# Nanobody variants at the surface of SepF

The target, cell division protein SepF: MFGIQMRKKIIELKNTLFGRRKEENEPEEFIEIPPRKEEKTAKILLKYFVMTDFADVKPIVDSLREGYTIALVKIKPLRDKDITELKRAIEKIKKTVSAIGGDVVGIEEDYIIATPGFVGVYRGESEM

The starting binder, a 126-residue nanobody: EVQLVESGGGLVQPGGSLRLSCAASGFTHILVAQIHWVRRAPGKGEELVARIHALLGETYYADSVKGRFTISADISKNTAYLQMNSLRVEDTAVYYCARVLYKSIGGGLIDFVDHWGQGTLVTVSS

Folding the sequences together gives this model.
Amino acid sequence: MFGIQMRKKIIELKNTLFGRRKEENEPEEFIEIPPRKEEKTAKILLKYFVMTDFADVKPIVDSLREGYTIALVKIKPLRDKDITELKRAIEKIKKTVSAIGGDVVGIEEDYIIATPGFVGVYRGESEM
Amino acid sequence: EVQLVESGGGLVQPGGSLRLSCAASGFTHILVAQIHWVRRAPGKGEELVARIHALLGETYYADSVKGRFTISADISKNTAYLQMNSLRVEDTAVYYCARVLYKSIGGGLIDFVDHWGQGTLVTVSS
């Protein structure tokens, strides 16, 4: 009888000591286990953004700072509305991209692509 | 209808300075494109002298002009400039500006010239 009661008491003490960080009522049996199949999910996101106003720069910059986003940005709406605000917005993107070691390129008249440091934009020859 | 108009060429002595202008007219902004300055000397091919992407704040200079030439853009005037200092006889050429976009051809982004200027003559001689 003695060994069984001591074993129960030790187990309860261990659970109490480790459970203190979970006093916000998060029982250990209630586990949000990440799906094991999330490894098939793309770890690098291609995100499409449309800049209509200067404020649209914030979600772009925030996504780039996370370090795993390729941003395709349509700039035409803001360009046609206020080219000075477009320039200000792109300066913020450029600073962010520089800080993460990434690349920024303009595509035709209407888009930019911004990438994290491990992604390059392929540039061909100018003879075409 | 988009046009590029160069100006500011002329005769100058060695060691002198000139500023070339490339004014874009129409609805297309230089901000969203590259502006290239290309020169053609008598009997020679084309040489890329400098380029700017004003939106991205990116510049390039040929080795032959580094430290002497400065490219810039004024977005409010839709105009690019080439400041040419310490001019040499070898800088004598017709100077063209070109509006250049990255376009997809064959799966690569390549420079595509969508407009050329008419050219402005720079003569450097005693």
């Amino acid at each position: 009888m003695f060994g069984i009661q001591m074993r129960k008491k030790i187990i309860e003490l261990k659970n109490t000591l480790f459970g203190r960080r979970k006093e916000e009522n998060e029982p250990e049996e209630f586990i949000e286990i990440p799906p094991r199949k999330e490894e098939k999910t793309a770890k690098i996101l291609l995100k499409y953004f449309v800049m209509t106003d200067f404020a649209d720069v914030k979600p772009i910059v925030d996504s780039l700072r996370e370090g795993y986003t390729i941003a395709l940005v349509k700039i035409k709406p803001l360009r046609d509305k206020d080219i000075t605000e477009l320039k200000r917005a792109i300066e913020k993107i450029k600073k962010t991209v520089s800080a993460i070691g990434g690349d920024v390129v303009g595509i035709e008249e209407d888009y930019i692509i911004a990438t994290p440091g491990f992604v390059g934009v392929y540039r061909g020859e100018s003879e075409m | 209808e988009v046009q590029l108009v160069e100006s500011g060429g002329g005769l100058v002595q060695p060691g002198g300075s000139l500023r070339l202008s490339c004014a874009a007219s129409g609805f297309t902004h230089i901000l969203v494109a590259q502006i290239h300055w290309v020169r053609r000397a008598p009997g020679k091919g084309e040489e890329l002298v400098a380029r700017i992407h004003a939106l991205l704040g990116e510049t390039y200079y040929a080795d032959s002009v580094k430290g002497r030439f400065t490219i810039s853009a004024d977005i409010s005037k839709n105009t690019a400039y080439l400041q040419m200092n310490s001019l040499r006889v070898e800088d004598t050429a017709v100077y063209y500006c070109a509006r250049v976009l990255y376009k997809s051809i064959g799966g690569g982004l390549i420079d595509f010239v969508d407009h050329w200027g008419q050219g402005t003559l720079v003569t450097v001689s005693s």

Numbering is sequential along each chain, with no antibody scheme. The site on SepF comprised a helical face from Ile75 to Lys94, a strand from Asp103 to Ile107 leading into the acidic pair Glu108 and Glu109, and a loop around Gly124. The nanobody's CDR1 lay near target Ile83, CDR2 spanned helix and strand, and CDR3 reached from the acidic pair to the Gly124 loop. All structures and binding effects were computed, not measured.

## The helical face and its neighbours

Round 1 mutated binder Leu55 to Phe in CDR2 and Ile105 to Met in CDR3, and the predicted call was worse. Leu55 had rested against target Leu86 and Ile90, while Ile105 had no stable partner. The mutant could not be placed reliably, so crowding by the ring is only a possibility. The starting design remained the incumbent.

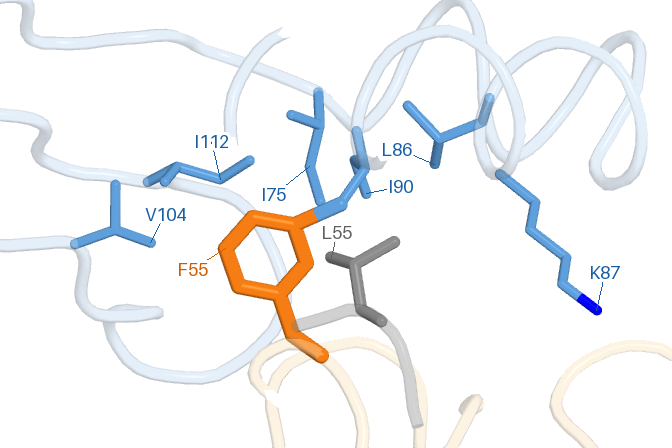
Binder Leu55 to Phe near target Leu86 and Ile90, with the old side chain gray, the new one orange and target residues blue. Dashes in these pictures mark polar contacts in a single prediction; the text follows the consensus of the predictions, so the two can differ.

With Val32 to Asn in CDR1 and His53 to Gln in CDR2, the round 2 binder roughly matched the incumbent in predicted binding. Val32 had packed against target Arg79 and Glu109; Asn32 lay against target Ile75 and Glu109 and hydrogen-bonded to the backbone of Glu108, Glu109 and Tyr111. Position 53 only grazed target Gly106 either way. Losses elsewhere, including binder Glu58's salt bridge to target Lys94, may have offset the new bonds. Neither mutation was kept.

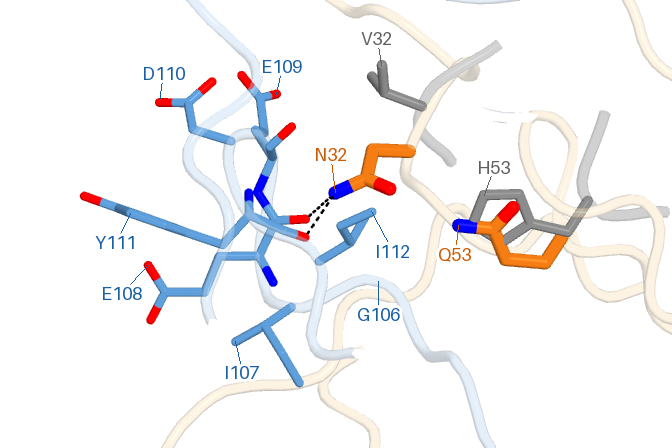
Binder Val32 to Asn and His53 to Gln, with target Gly106, Glu108, Glu109 and Tyr111.

In round 3 it was binder Leu55 to Tyr and, in CDR3, Tyr102 to Phe that were tested, and predicted binding worsened. Tyr102 had leaned on target Val105 and shared a backbone hydrogen bond with Glu108. Phenylalanine could in principle do both, which casts suspicion on the ring at 55, but there was no dependable model of the complex to check.

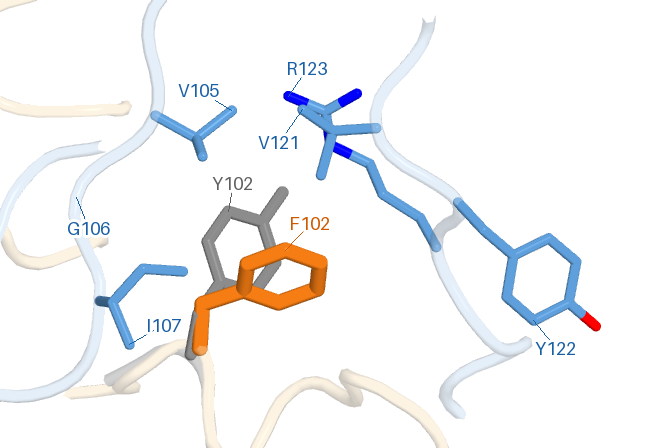
Binder Tyr102 to Phe, with target Val105, Ile107 and Arg123.

What binder Ala33 to Val in CDR1 and Gly57 to Asp in CDR2 did in round 4 was greatly boost predicted binding. Neither original residue had held a steady contact. Val33 just brushed target Glu109, whereas Asp57 formed a salt bridge with target Lys87, despite the nearby negative charge of Glu91. That bridge is the likeliest explanation, though the mutations were never separated. This variant became the incumbent.

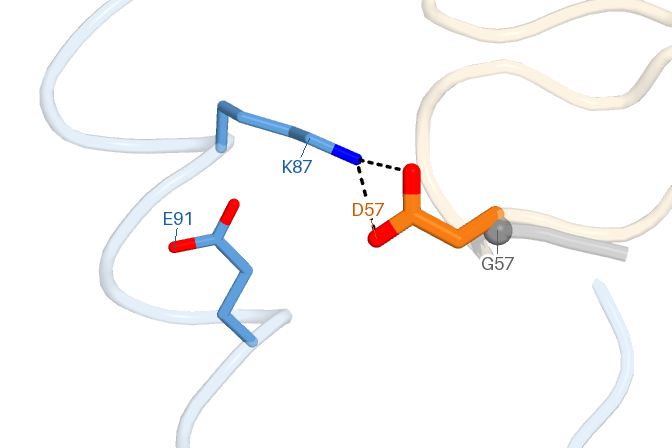
Binder Gly57 to Asp, with target Lys87 and Glu91.

Relative to the new incumbent, binder Leu55 to Ile with CDR3 Asp111 to Gly was predicted to disfavor complex formation in round 5. The binder shifted, and Ile55 met target Ile83 and Ile90, giving up Leu86 and a backbone hydrogen bond to Lys87. Branching nearer the backbone may suit this patch poorly. Gly111 made no lasting contact, and any benefit of removing a like charge near target Glu127 was evidently outweighed.

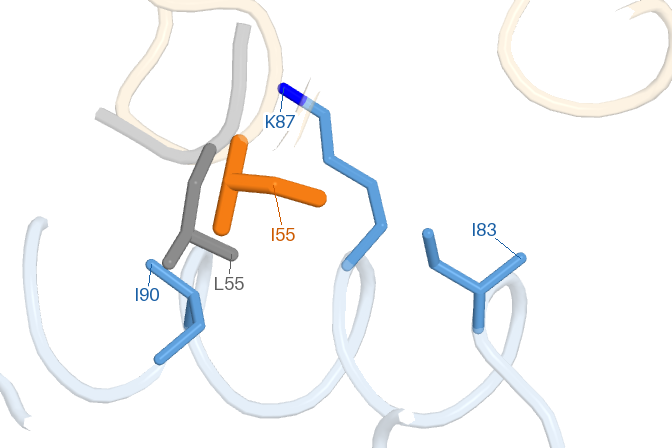
Binder Leu55 to Ile near target Ile83, Lys87 and Ile90, with the old binder superimposed on the new pose.

## CDR1 and the neighbouring strand

Round 6 took binder Val32 to Tyr and His53 to Thr, and the computed call was far worse. Val32 had nestled among target Ile75, Arg79 and Glu109, while His53 hardly reached Gly106. Tyrosine may be too large for that niche, but no trustworthy placement emerged, and the threonine could share the blame.

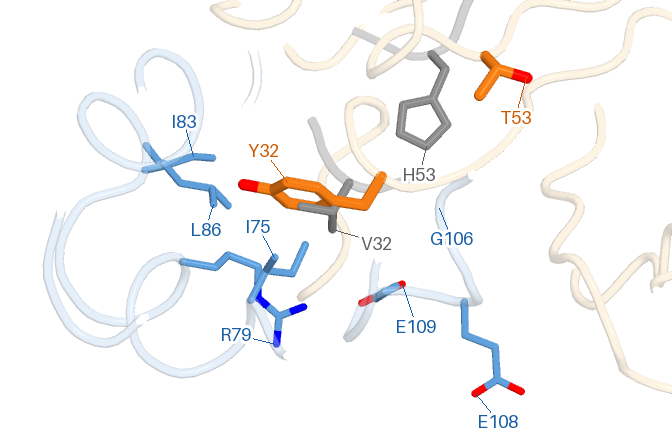
Binder Val32 to Tyr and His53 to Thr, with target Ile75, Arg79, Gly106 and Glu109.

With CDR1 His29 to Val and Val32 to Arg in place, the round 7 binder was predicted to fall far below the incumbent. His29 had lain against target Ile83. The mutant's position was again uncertain, though a long, positive side chain at 32 might both crowd the niche and repel target Arg79.

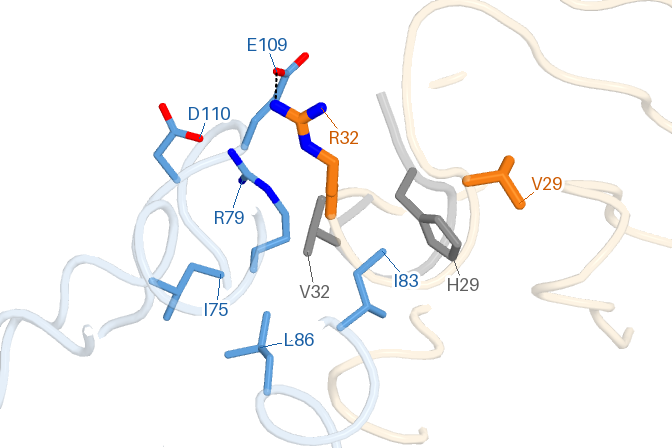
Binder His29 to Val and Val32 to Arg, with target Arg79, Ile83 and Glu109.

Round 8 concerned binder Val32 to Thr and Tyr102 to Leu, and predicted binding improved. Thr32 retained only target Arg79 among its predecessor's partners. Leu102 kept the backbone bond to target Glu108 and exchanged Val105 and Glu127 for Ile107, a natural aliphatic partner. That packing plausibly helped, although CDR1 contacts also rearranged, with binder Thr28 losing a hydrogen bond to target Glu109. Both mutations were carried forward.

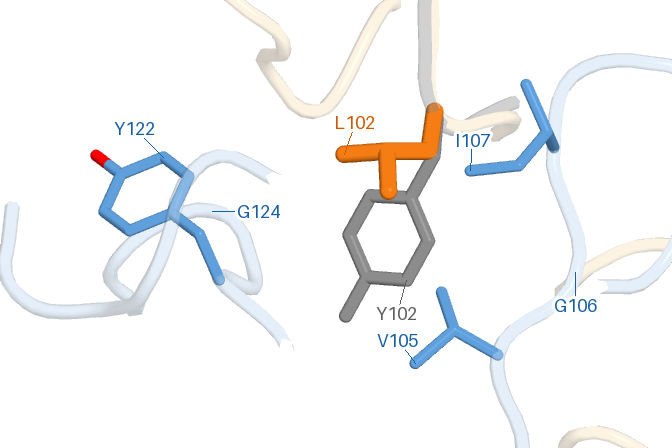
Binder Tyr102 to Leu near target Val105 and Ile107, with the old binder superimposed on the new pose.

## Along the strand, from Asp103 to the acidic pair

In round 9, what binder Glu58 to Asp in CDR2 and Leu102 to Arg did was reduce predicted binding. Glu58 had formed a salt bridge with target Lys94, but the shorter aspartate found no steady partner. Arg102 preserved the backbone bond while moving from target Ile107 to Val105 and bringing its charge close to target Arg123. Either change could account for the decline.

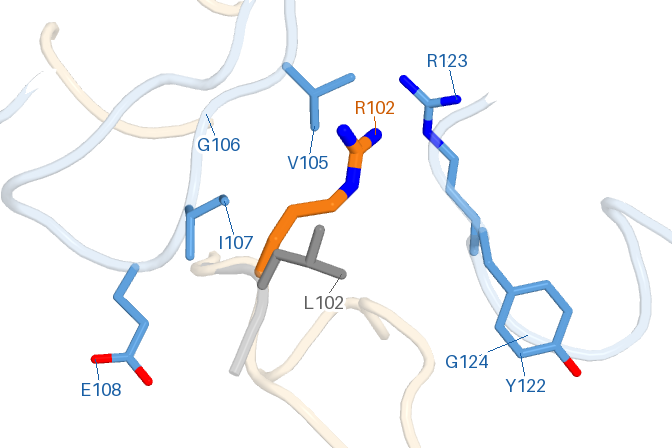
Binder Leu102 to Arg, with target Val105, Ile107, Glu108 and Arg123.

Relative to the incumbent, binder Lys103 to Arg and Ser104 to Val in CDR3 seemed to leave modelled complex formation about the same in round 10. Arg103 added a salt bridge to the existing packing against target Glu108, and the backbone at 104 hydrogen-bonded to that glutamate, which serine had only skimmed. The contacts do not explain the lack of gain, and the incumbent stayed.

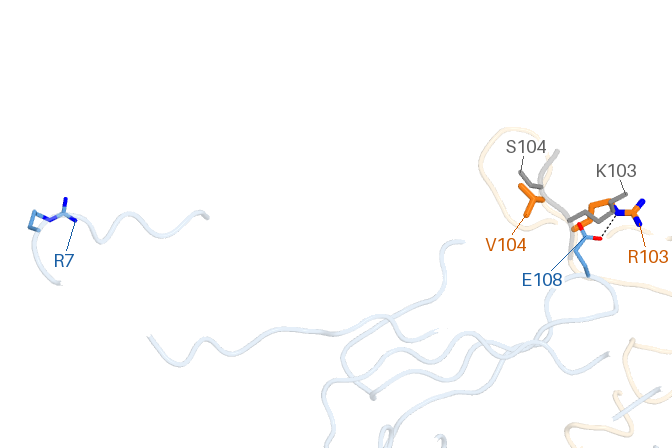
Binder Lys103 to Arg and Ser104 to Val, with target Arg7 and Glu108.

Round 11 changed binder Thr32 to Val and Glu58 to Tyr, and the predicted call was better. Val32 regained target Ile75 and Glu109, and binder Thr28 engaged Arg79 and Glu109. Position 58 lost its salt bridge to target Lys94 but also shed a like charge beside Asp103. The tyrosine hydrogen-bonded to target Asp103 and the backbone of Val104, and packed against that valine. A neutral ring bearing a hydroxyl appears well suited there, though either mutation may have supplied the gain. Both passed into the incumbent.

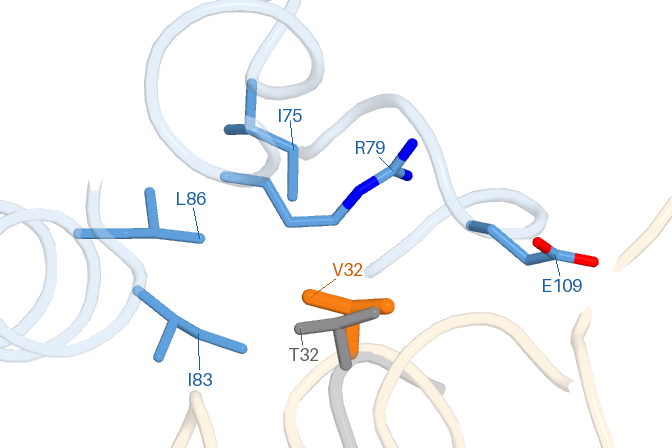
Binder Thr32 to Val, with target Ile75, Arg79 and Glu109.

## The leucines of CDR2 and CDR3

With Leu56 to Tyr and Asp111 to Gln in place, the round 12 binder underperformed the incumbent by a large predicted margin. Leu56, in CDR2, had covered target Val104 and Val105 while its backbone bonded to Lys94. No reliable complex was obtained, but since Asp111 had no consistent contact by then, the bulkier ring at 56 is the stronger suspect.

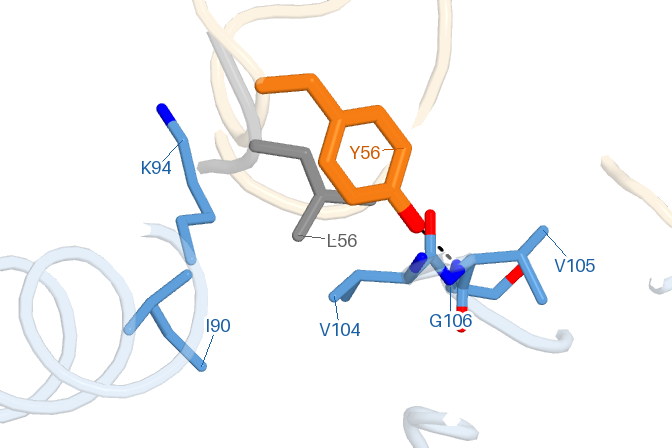
Binder Leu56 to Tyr, with target Lys94, Val104 and Val105.

In round 13 it was the turn of binder Leu102 to Arg and Lys103 to Gly, and predicted binding worsened sharply. Leu102 had packed against target Ile107 and Arg123; arginine kept only the backbone bond and again sat near Arg123's positive charge. Gly103 gave up most of the contact with target Glu108. Lost packing and repulsion probably acted together.

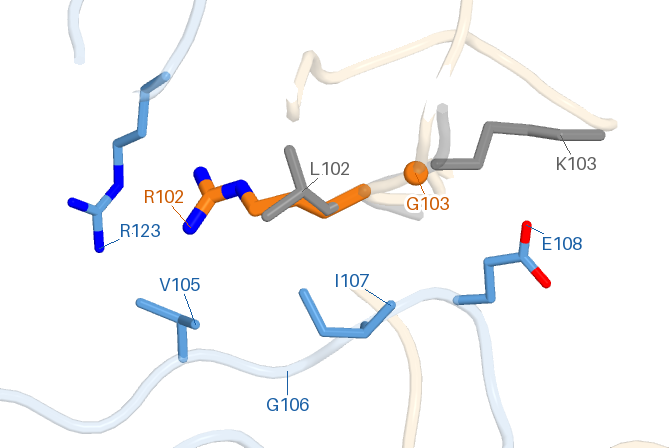
Binder Leu102 to Arg and Lys103 to Gly, with target Ile107, Glu108 and Arg123.

The effect of binder Leu55 to Ile and Leu56 to Val in round 14 was a large reduction in predicted binding. Ile55 kept target Ile90 and reached Ile112 but left Leu86 and Lys87, while Val56 held only target Val104. The backbone bonds to target Lys87 and Lys94 disappeared, as did binder Thr28's contacts. Hydrophobicity alone was apparently insufficient without leucine's shape and reach.

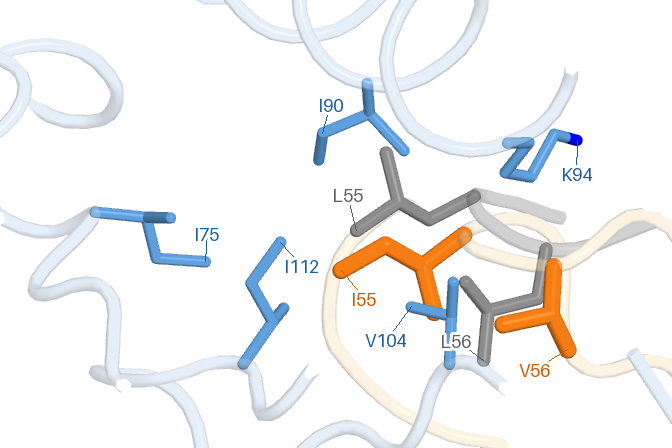
Binder Leu55 to Ile and Leu56 to Val near target Ile90, Val104 and Ile112, with the old binder superimposed on the new pose.

Relative to the incumbent, binder Arg51 to Met in CDR2 and Leu109 to Asp in CDR3 were predicted to strongly disfavor complex formation in round 15. Position 51 had no stable target contact in either form. Leu109 had rested on target Ile107 and paired backbone to backbone with Gly124; aspartate did neither, and the binder shifted. A charge on this hydrophobic patch is the probable cause, although an indirect effect of Met51 cannot be excluded.

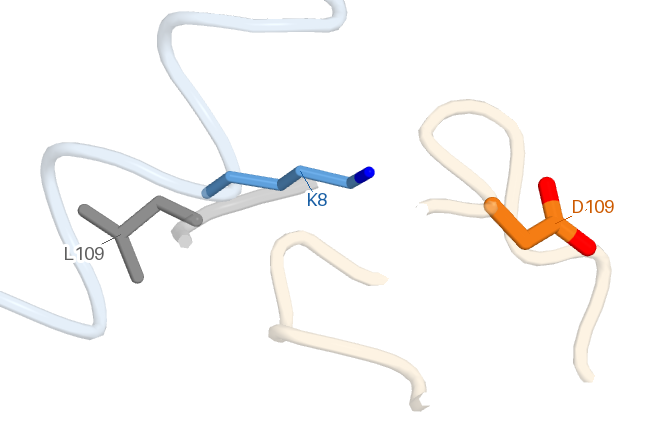
Binder Leu109 to Asp and target Lys8, with the old binder superimposed on the new pose.

## The whole interface

The best design overall came from round 11 and was predicted to bind far better than the start. It carried Ala33 to Val, Gly57 to Asp, Glu58 to Tyr and Tyr102 to Leu.

Its sequence: EVQLVESGGGLVQPGGSLRLSCAASGFTHILVVQIHWVRRAPGKGEELVARIHALLDYTYYADSVKGRFTISADISKNTAYLQMNSLRVEDTAVYYCARVLLKSIGGGLIDFVDHWGQGTLVTVSS

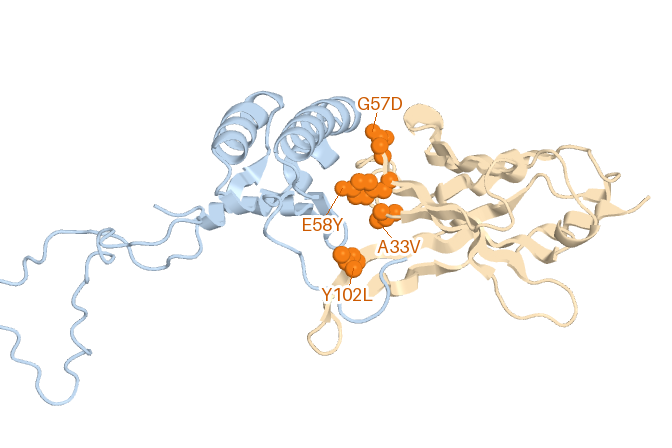
The final complex, with SepF pale blue, the nanobody pale orange and side chains that differ from the start as orange spheres.

Against SepF, the predictions favor an interface built on aliphatic side chains: binder Leu55 on target Leu86 and Ile90, Leu56 on target Val104 and Val105, and Leu102 and Leu109 on target Ile107, each also held through its backbone. Binder position 32 is best kept compact, as with valine. Around this core they favor binder Asp57 facing target Lys87, Tyr58 beside target Asp103, and a long basic residue at 103 against target Glu108, while binder Arg99, never varied, paired with target Glu109. Because mutations came in pairs, these individual preferences remain inferences. The predictions argue against aromatic or beta-branched residues at binder positions 55 and 56, bulky ones at 32, a positive charge at 102 and a negative charge at 109.